Designing a minibinder against the acetolactate synthase small subunit

The target is the acetolactate synthase small subunit.

Target sequence: MSAARPAPAADPIGTHAISVFVNNKPGVLVRVALVFARRGFNIESLVVSPGVEDRFSRMTITCSGRRDDLVQVVKQVAKLIDVVHAIDHTRA

Starting minibinder: QEYVFDLKPDNDNEKVINKIRRNKKQLIKFLEDNKGRLKSPDFVALVRFAAAIVLSFAERHADQSPEIKKEVKQLKKDLKKINKRIEKAQ

The two are predicted to dock like this:
Amino acid sequence: MSAARPAPAADPIGTHAISVFVNNKPGVLVRVALVFARRGFNIESLVVSPGVEDRFSRMTITCSGRRDDLVQVVKQVAKLIDVVHAIDHTRA
Amino acid sequence: QEYVFDLKPDNDNEKVINKIRRNKKQLIKFLEDNKGRLKSPDFVALVRFAAAIVLSFAERHADQSPEIKKEVKQLKKDLKKINKRIEKAQ
């Protein structure tokens, strides 16, 4: 019976990594920043890999927060025009 | 080439100052390694995004000590120089 009862009420603060692959448009990058800021996520690192011919970039943002909040951030970022990918690489 | 910015909050004033300085060095290295791209509005948007994140980290710690506040003030001056360089290249 223990295996049939996951702990859905436990949503501890964890370290999460989100990869974002975007068109390098000023409006897109501002909107990505606003999604994180409005949700109050503590960004712990930013890794930037500029793309070919300056049109695309991969950014990896690591942050601390609850997984349910992160899922919503990833969904909101993925809805932005010119965001090609937003991939949650969450680790416990 | 990857450029890494450490933005983890810290209560140790010396560690915060070192992070501000290292993040600034990373931003400058990012700009220098890619200076041939400064005519691209898309590349400039990425530089300005990274600069904003670096500044936000520093400003969140500014009231933690007078030494950090001085470092934030210096960072703002250096970011103004970067912005002038971007404007001149366009």

Every structure and outcome here is a computed prediction, and none is measured.

1. Problem: Would F5T in the starting binder be predicted to mature affinity? Solution: No, it erodes predicted affinity. F5, on the binder's strand, rests against target L46 and shares a backbone hydrogen bond with it. With threonine, the binder cannot be placed reliably on the target. The small, polar side chain probably removes packing that supports the strand pairing. The starting design remains the parent, the best design so far, on which each trial builds.

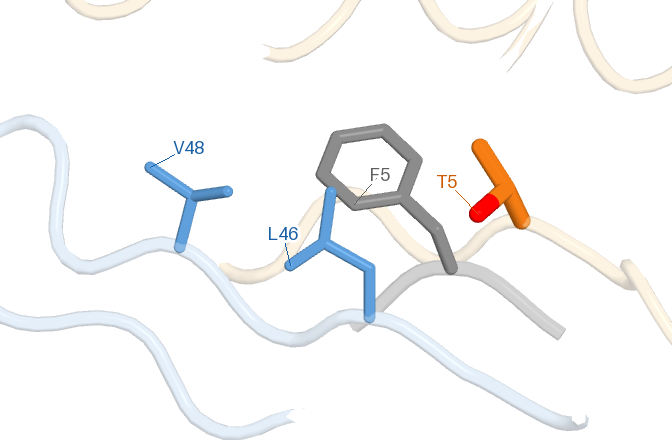
F5T beside target L46 and V48, with the old side chain in gray, the new one in orange and target residues in blue. Only one of the repeated predictions is pictured each time, with dashes for its possible hydrogen bonds; the text goes by what most predictions agree on, which may be fewer bonds.

2. Problem: Is predicted binding preserved in the L7F+F49I variant? Solution: No, the model has it reduced. In the parent, loop residue L7 lies along target I43, E44 and S45, while F49 on the second helix meets target L29, A33, L46 and M59. The variant has no dependable bound structure. Both side chains stay hydrophobic, which suggests that shape matters, though either replacement could be responsible. Neither is kept.

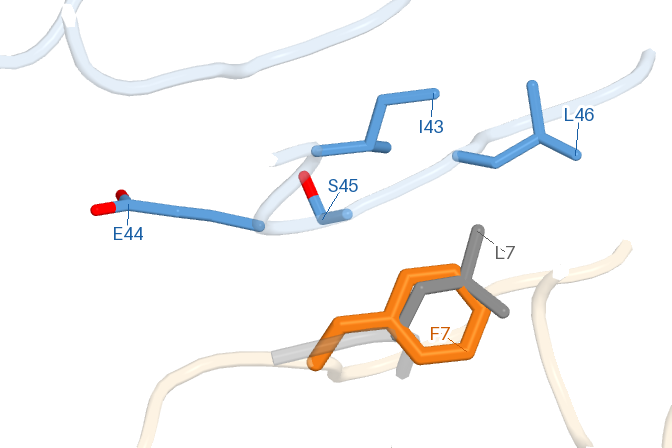
L7F with target I43, E44, S45 and L46.

3. Problem: Is R60Y expected to favour binding or disfavour it? Solution: It disfavours predicted binding. R60, on the binder's second helix, only grazes target I43, yet tyrosine here leaves the binder's placement uncertain. So faint a contact does not explain the loss. The parent keeps R60.

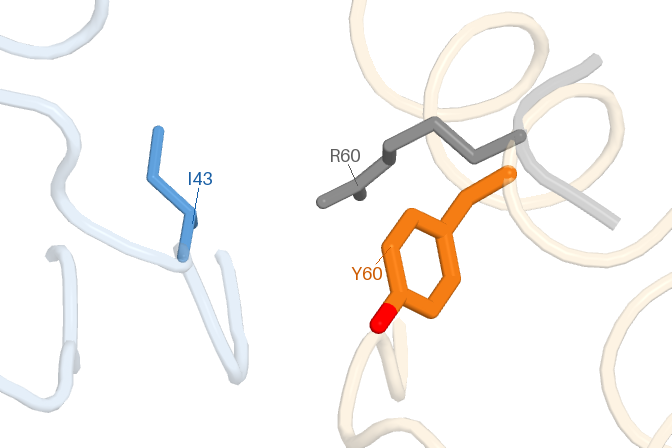
R60Y near target I43.

4. Problem: Is the computed effect of E2I+K8N on affinity positive, negative, or null? Solution: Negative. These loop residues flank the binder's strand: E2 touches target V47, and K8 lies against target E44 and pairs with its backbone. The variant gives no trustworthy complex. Losing a long, charged side chain at either end may matter, but the two effects cannot be separated. The parent stands.

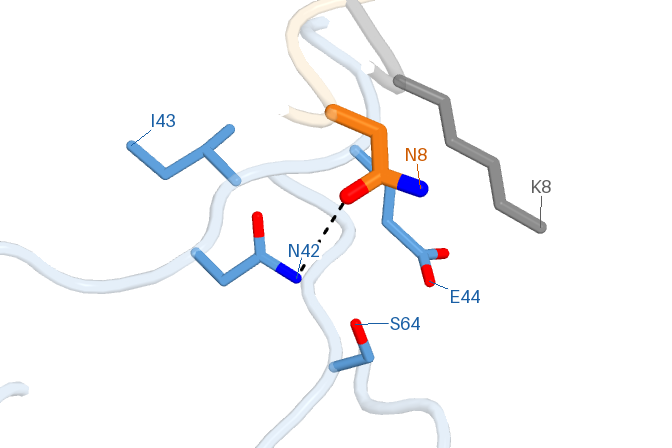
K8N among target N42, I43, E44 and S64.

5. Problem: Would K8R+L46M count as affinity-maturing in the model? Solution: No, predicted affinity stays about flat. Binder R8 still touches target E44 but lacks the backbone hydrogen bond of K8. On the second helix, binder L46 contacts target L29 and V48, whereas methionine reaches target S57 and M59. The salt bridge from binder R37 to target D54 also disappears. New packing may offset the losses, and the parent is unchanged.

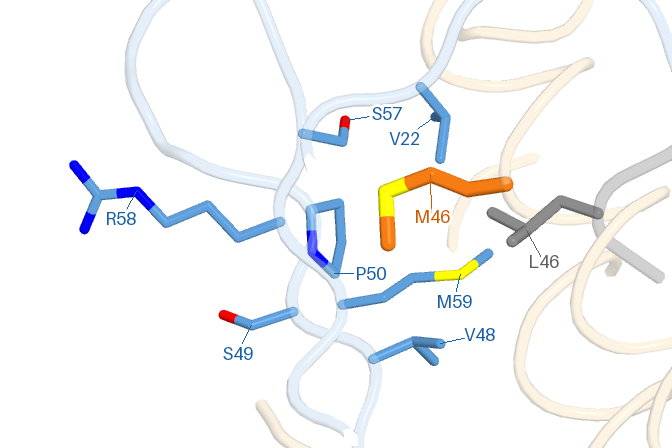
L46M with nearby target residues including V48, P50, S57 and M59.

6. Problem: Is modelled binding preserved with V4A+D42L? Solution: Yes, it is essentially preserved in the prediction. On the strand, alanine only brushes target V47, where valine packs. On the second helix, leucine keeps the contact of D42 with target N24 and adds target F56 and S57. Binder Y3 shifts its packing from target P50 to V48, which binder L46 leaves. These changes appear to balance, and the pair is not carried forward.

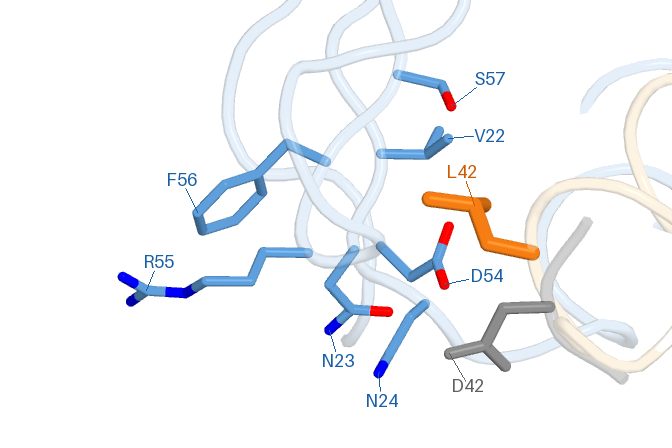
D42L with target residues including N24, F56 and S57.

7. Problem: Does F43Q favour predicted binding or disfavour it? Solution: Neither, it seems. At this second-helix position, neither phenylalanine nor glutamine makes a lasting contact with the target, which may be why a polar replacement is tolerated. Binder Y3 and F30 both lose contact with target P50 at no evident cost. The parent keeps F43.

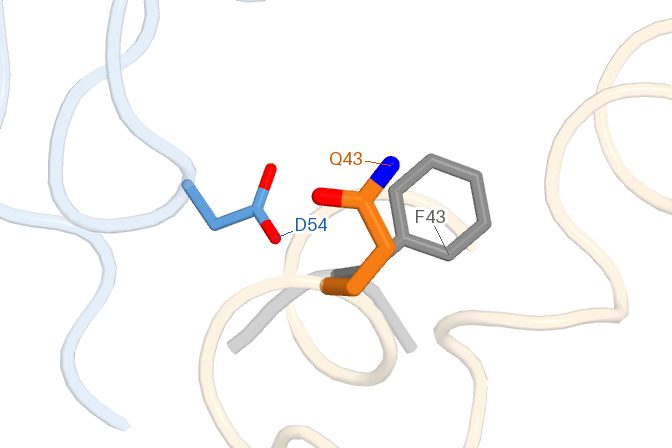
F43Q near target D54.

8. Problem: Is the effect of F49Y on predicted affinity positive, negative, or null? Solution: Positive. Binder F49 sits against target L29, A33, L46 and M59. Tyrosine instead contacts target L29 and V30 and hydrogen-bonds to the backbone of that L29. Elsewhere, binder F5 gains target V48 and binder L46 loses target L29. The likely advantage is a hydroxyl that adds a polar anchor while the ring still covers the hydrophobic target helix. This variant becomes the parent.

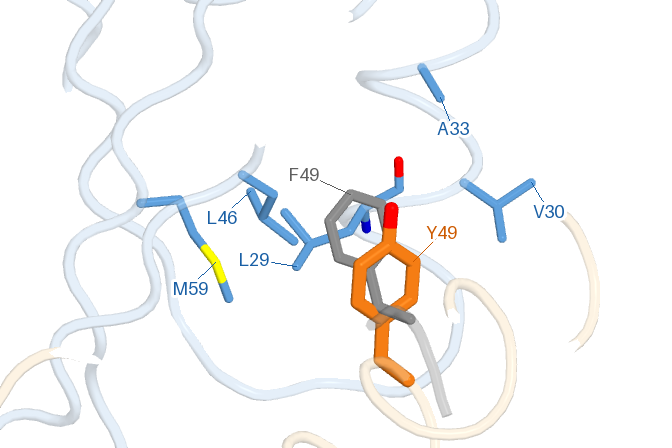
F49Y with target L29, V30, A33, L46 and M59.

9. Problem: Would L46A be expected to mature affinity? Solution: No, it erodes computed affinity. In this parent, binder L46 nestles among target N24, V48, P50, S57 and M59, and alanine only skims the last two. Binder D42 gains a hydrogen bond to target N24, but binder S40 loses one to target D54 and binder Y49 leaves target V30. A methyl group is probably too small to fill the site, so L46 stays.

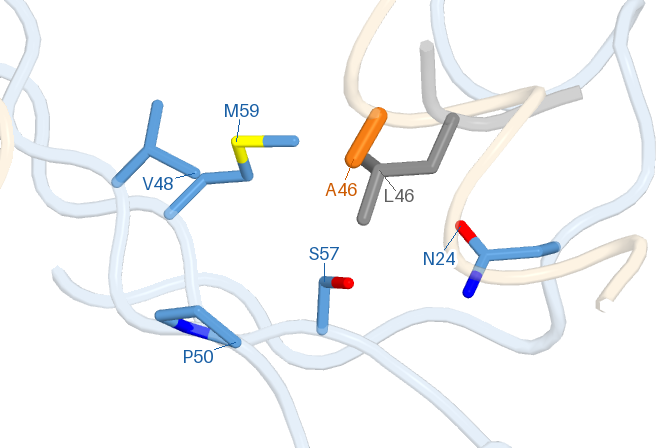
L46A among target N24, V48, P50, S57 and M59.

10. Problem: Is predicted binding preserved in the F5M variant? Solution: No, it is greatly reduced in the model. Binder F5 now covers target L46 and V48, and with methionine no reliable binding arrangement emerges. Taken with F5T, this suggests that the site needs the broad, rigid ring, and that a flexible hydrophobic chain is not enough. The parent keeps F5.

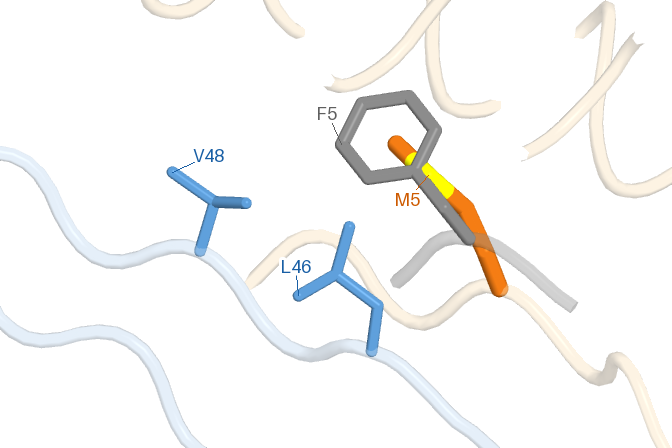
F5M beside target L46 and V48.

11. Problem: Is V4T+A45S predicted to favour binding or disfavour it? Solution: It favours modelled binding. Threonine, branched like valine and well suited to a strand, keeps the contact with target V47. On the second helix, binder A45 rests on target P26, whereas serine lightly touches target N24 and P26. Binder R37 gains a hydrogen bond to the backbone of target V52. That bond may help, but the local contacts explain little and neither replacement can be credited alone. Both enter the parent.

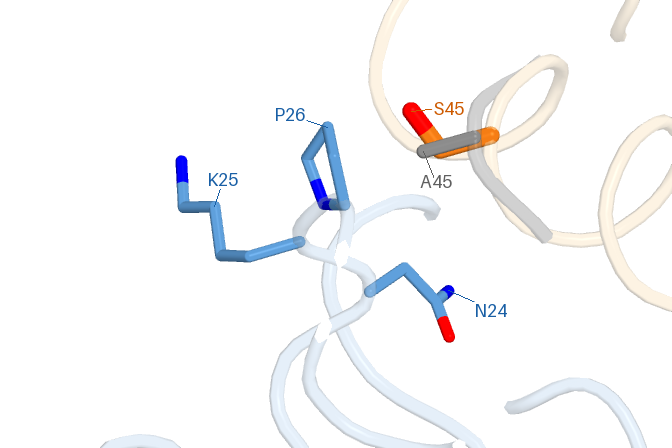
A45S next to target N24, K25 and P26.

12. Problem: Is the modelled effect of L7V on affinity positive, negative, or null? Solution: Negative. Valine keeps the backbone hydrogen bond to target E44, while packing moves from target S45 to I43 and E44. Binder L46 gains target L29 and binder Y49 gains target A33. However, binder F5 loses target V48, binder R37 loses its bond to target V52, and binder D42 loses a salt bridge to target K25. The shorter side chain may shift how the whole binder sits. L7 stays.

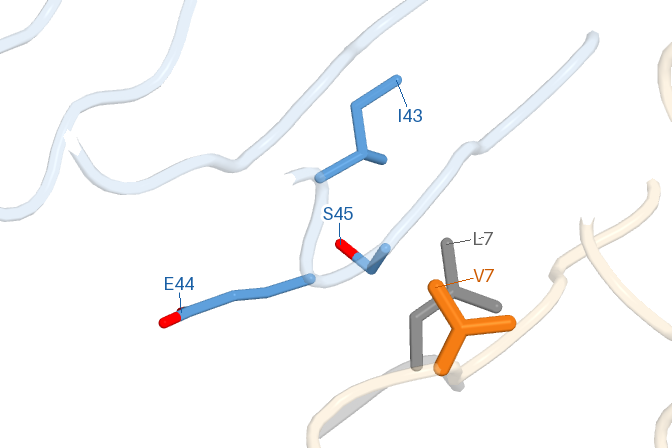
L7V with target I43, E44 and S45, the old binder overlaid on the new pose.

13. Problem: Would Y3D be an affinity-maturing change in the prediction? Solution: No, it sharply erodes predicted affinity. Y3, on the binder's strand, pairs with the backbone of target V48 and leans on target P50. The aspartate variant has no credible docked position. Aspartate lacks a ring to lay against proline and is a poor strand former, and either could contribute. The parent keeps Y3.

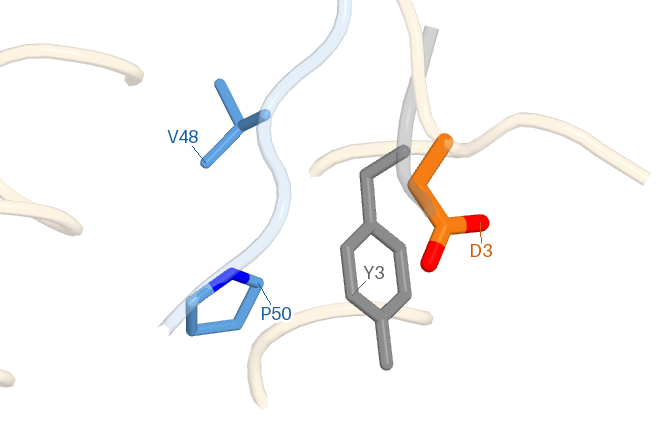
Y3D with target V48 and P50, the variant overlaid on the parent's pose.

14. Problem: Is computed binding preserved with L46D? Solution: No, it is predicted to fall steeply. Binder L46 fills the space among target N24, V48, P50, S57 and M59, and with aspartate the complex is no longer predicted with confidence. Burying a charge in this partly hydrophobic site is probably costly. Together with the alanine and methionine trials, this points to a need for nonpolar bulk. L46 is retained.

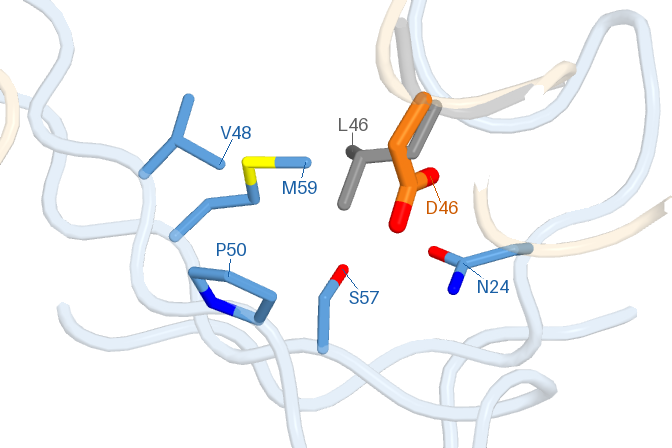
L46D with target N24, V48, P50, S57 and M59, the variant overlaid on the parent's pose.

15. Problem: Does A50P favour modelled binding or disfavour it? Solution: It strongly favours predicted binding. Binder A50, on the second helix, has no persistent target contact, and proline only just reaches target V48. The gains lie elsewhere: binder L7 adds packing against target E44, and binder Y49 adds target A33 and L46. Proline usually disturbs a helix, so a local bend may seat the neighbouring tyrosine better, though the contacts do not establish this. A50P joins the parent.

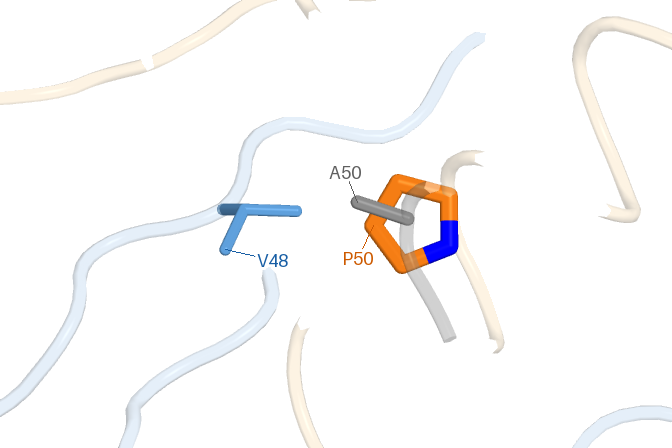
A50P near target V48.

16. Problem: Is the effect of E2D+T4S on computed affinity positive, negative, or null? Solution: Essentially null. Binder D2 keeps the contact with target V47 and adds a hydrogen bond to target S49. Binder S4, lacking threonine's methyl group, only grazes target L46 and V47, and binder Y49 loses target A33. The new bond may compensate for thinner packing. The parent stands.

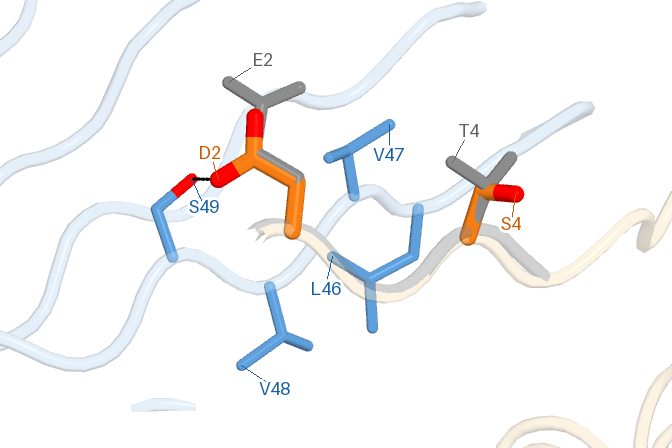
E2D+T4S along target L46, V47, V48 and S49.

17. Problem: Would L7E be predicted to mature affinity? Solution: No, it severely erodes modelled affinity. Binder L7 lies across target I43, E44 and S45 and pairs with the backbone of that E44. With glutamate, no convincing bound pose is found. The replacement plausibly both sacrifices nonpolar packing and brings a like charge close to target E44. It is not kept.

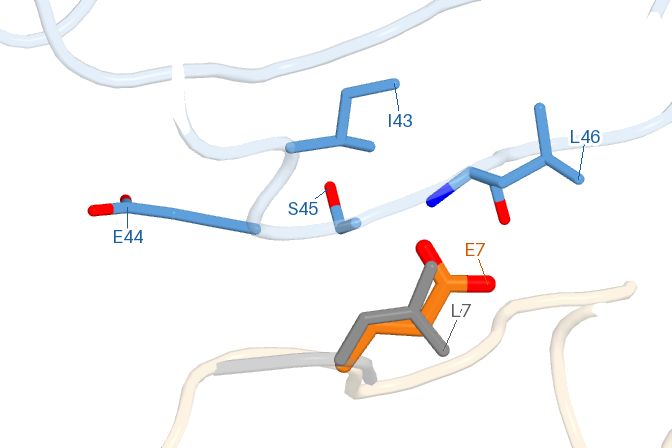
L7E with target I43, E44, S45 and L46, the variant overlaid on the parent's pose.

18. Problem: Is predicted binding preserved when F5M is made in the current parent? Solution: No, it is again greatly reduced in the model. Binder F5 still covers target L46 and V48, and methionine leaves the binder without a reliable placement. The replacements adopted since trial 10 apparently cannot make up for the missing ring. The parent is unchanged.

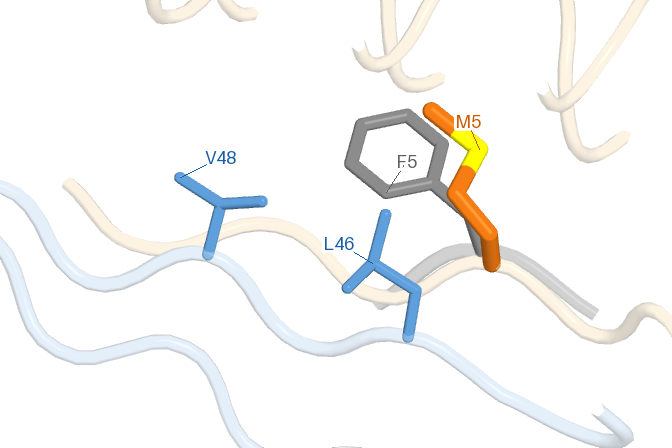
F5M with target L46 and V48.

The best design overall comes from trial 15. It carries V4T+A45S+F49Y+A50P and is predicted to bind far better than the starting design.

Final sequence: QEYTFDLKPDNDNEKVINKIRRNKKQLIKFLEDNKGRLKSPDFVSLVRYPAAIVLSFAERHADQSPEIKKEVKQLKKDLKKINKRIEKAQ

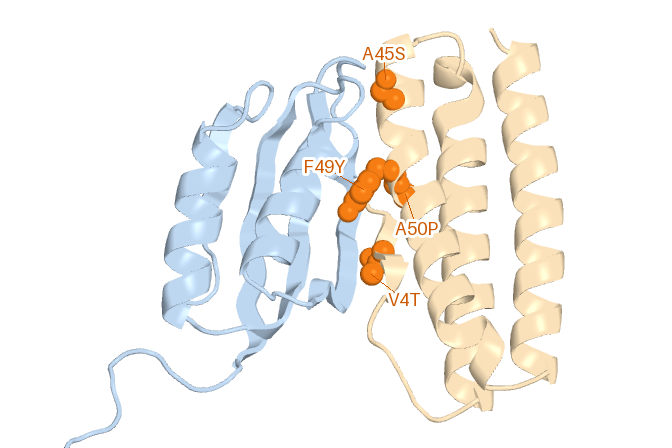
The whole final complex, with the target in pale blue, the binder in pale orange and the side chains that differ from the start as orange spheres.

The predictions favour a binder that pairs its backbone with target E44, L46 and V48 and supports that pairing with well-fitted side chains. These are aromatic rings at binder positions 3 and 5 and leucine at 7. On the second helix, they favour a sizeable nonpolar residue at 46, facing target V48, P50 and M59, and tyrosine at 49, facing target L29, V30 and A33. Proline at binder position 50 helps greatly, probably indirectly, while T4 and S45 are supported only as a pair. In the final model, binder R37 and D42 also form salt bridges with target D54 and K25, respectively.

Binder positions 4, 42 and 43 appear more tolerant in the designs where they are varied. The predictions argue against removing the ring at binder position 5, shortening the leucines at 7 and 46, or placing an acidic side chain at 3, 7 or 46.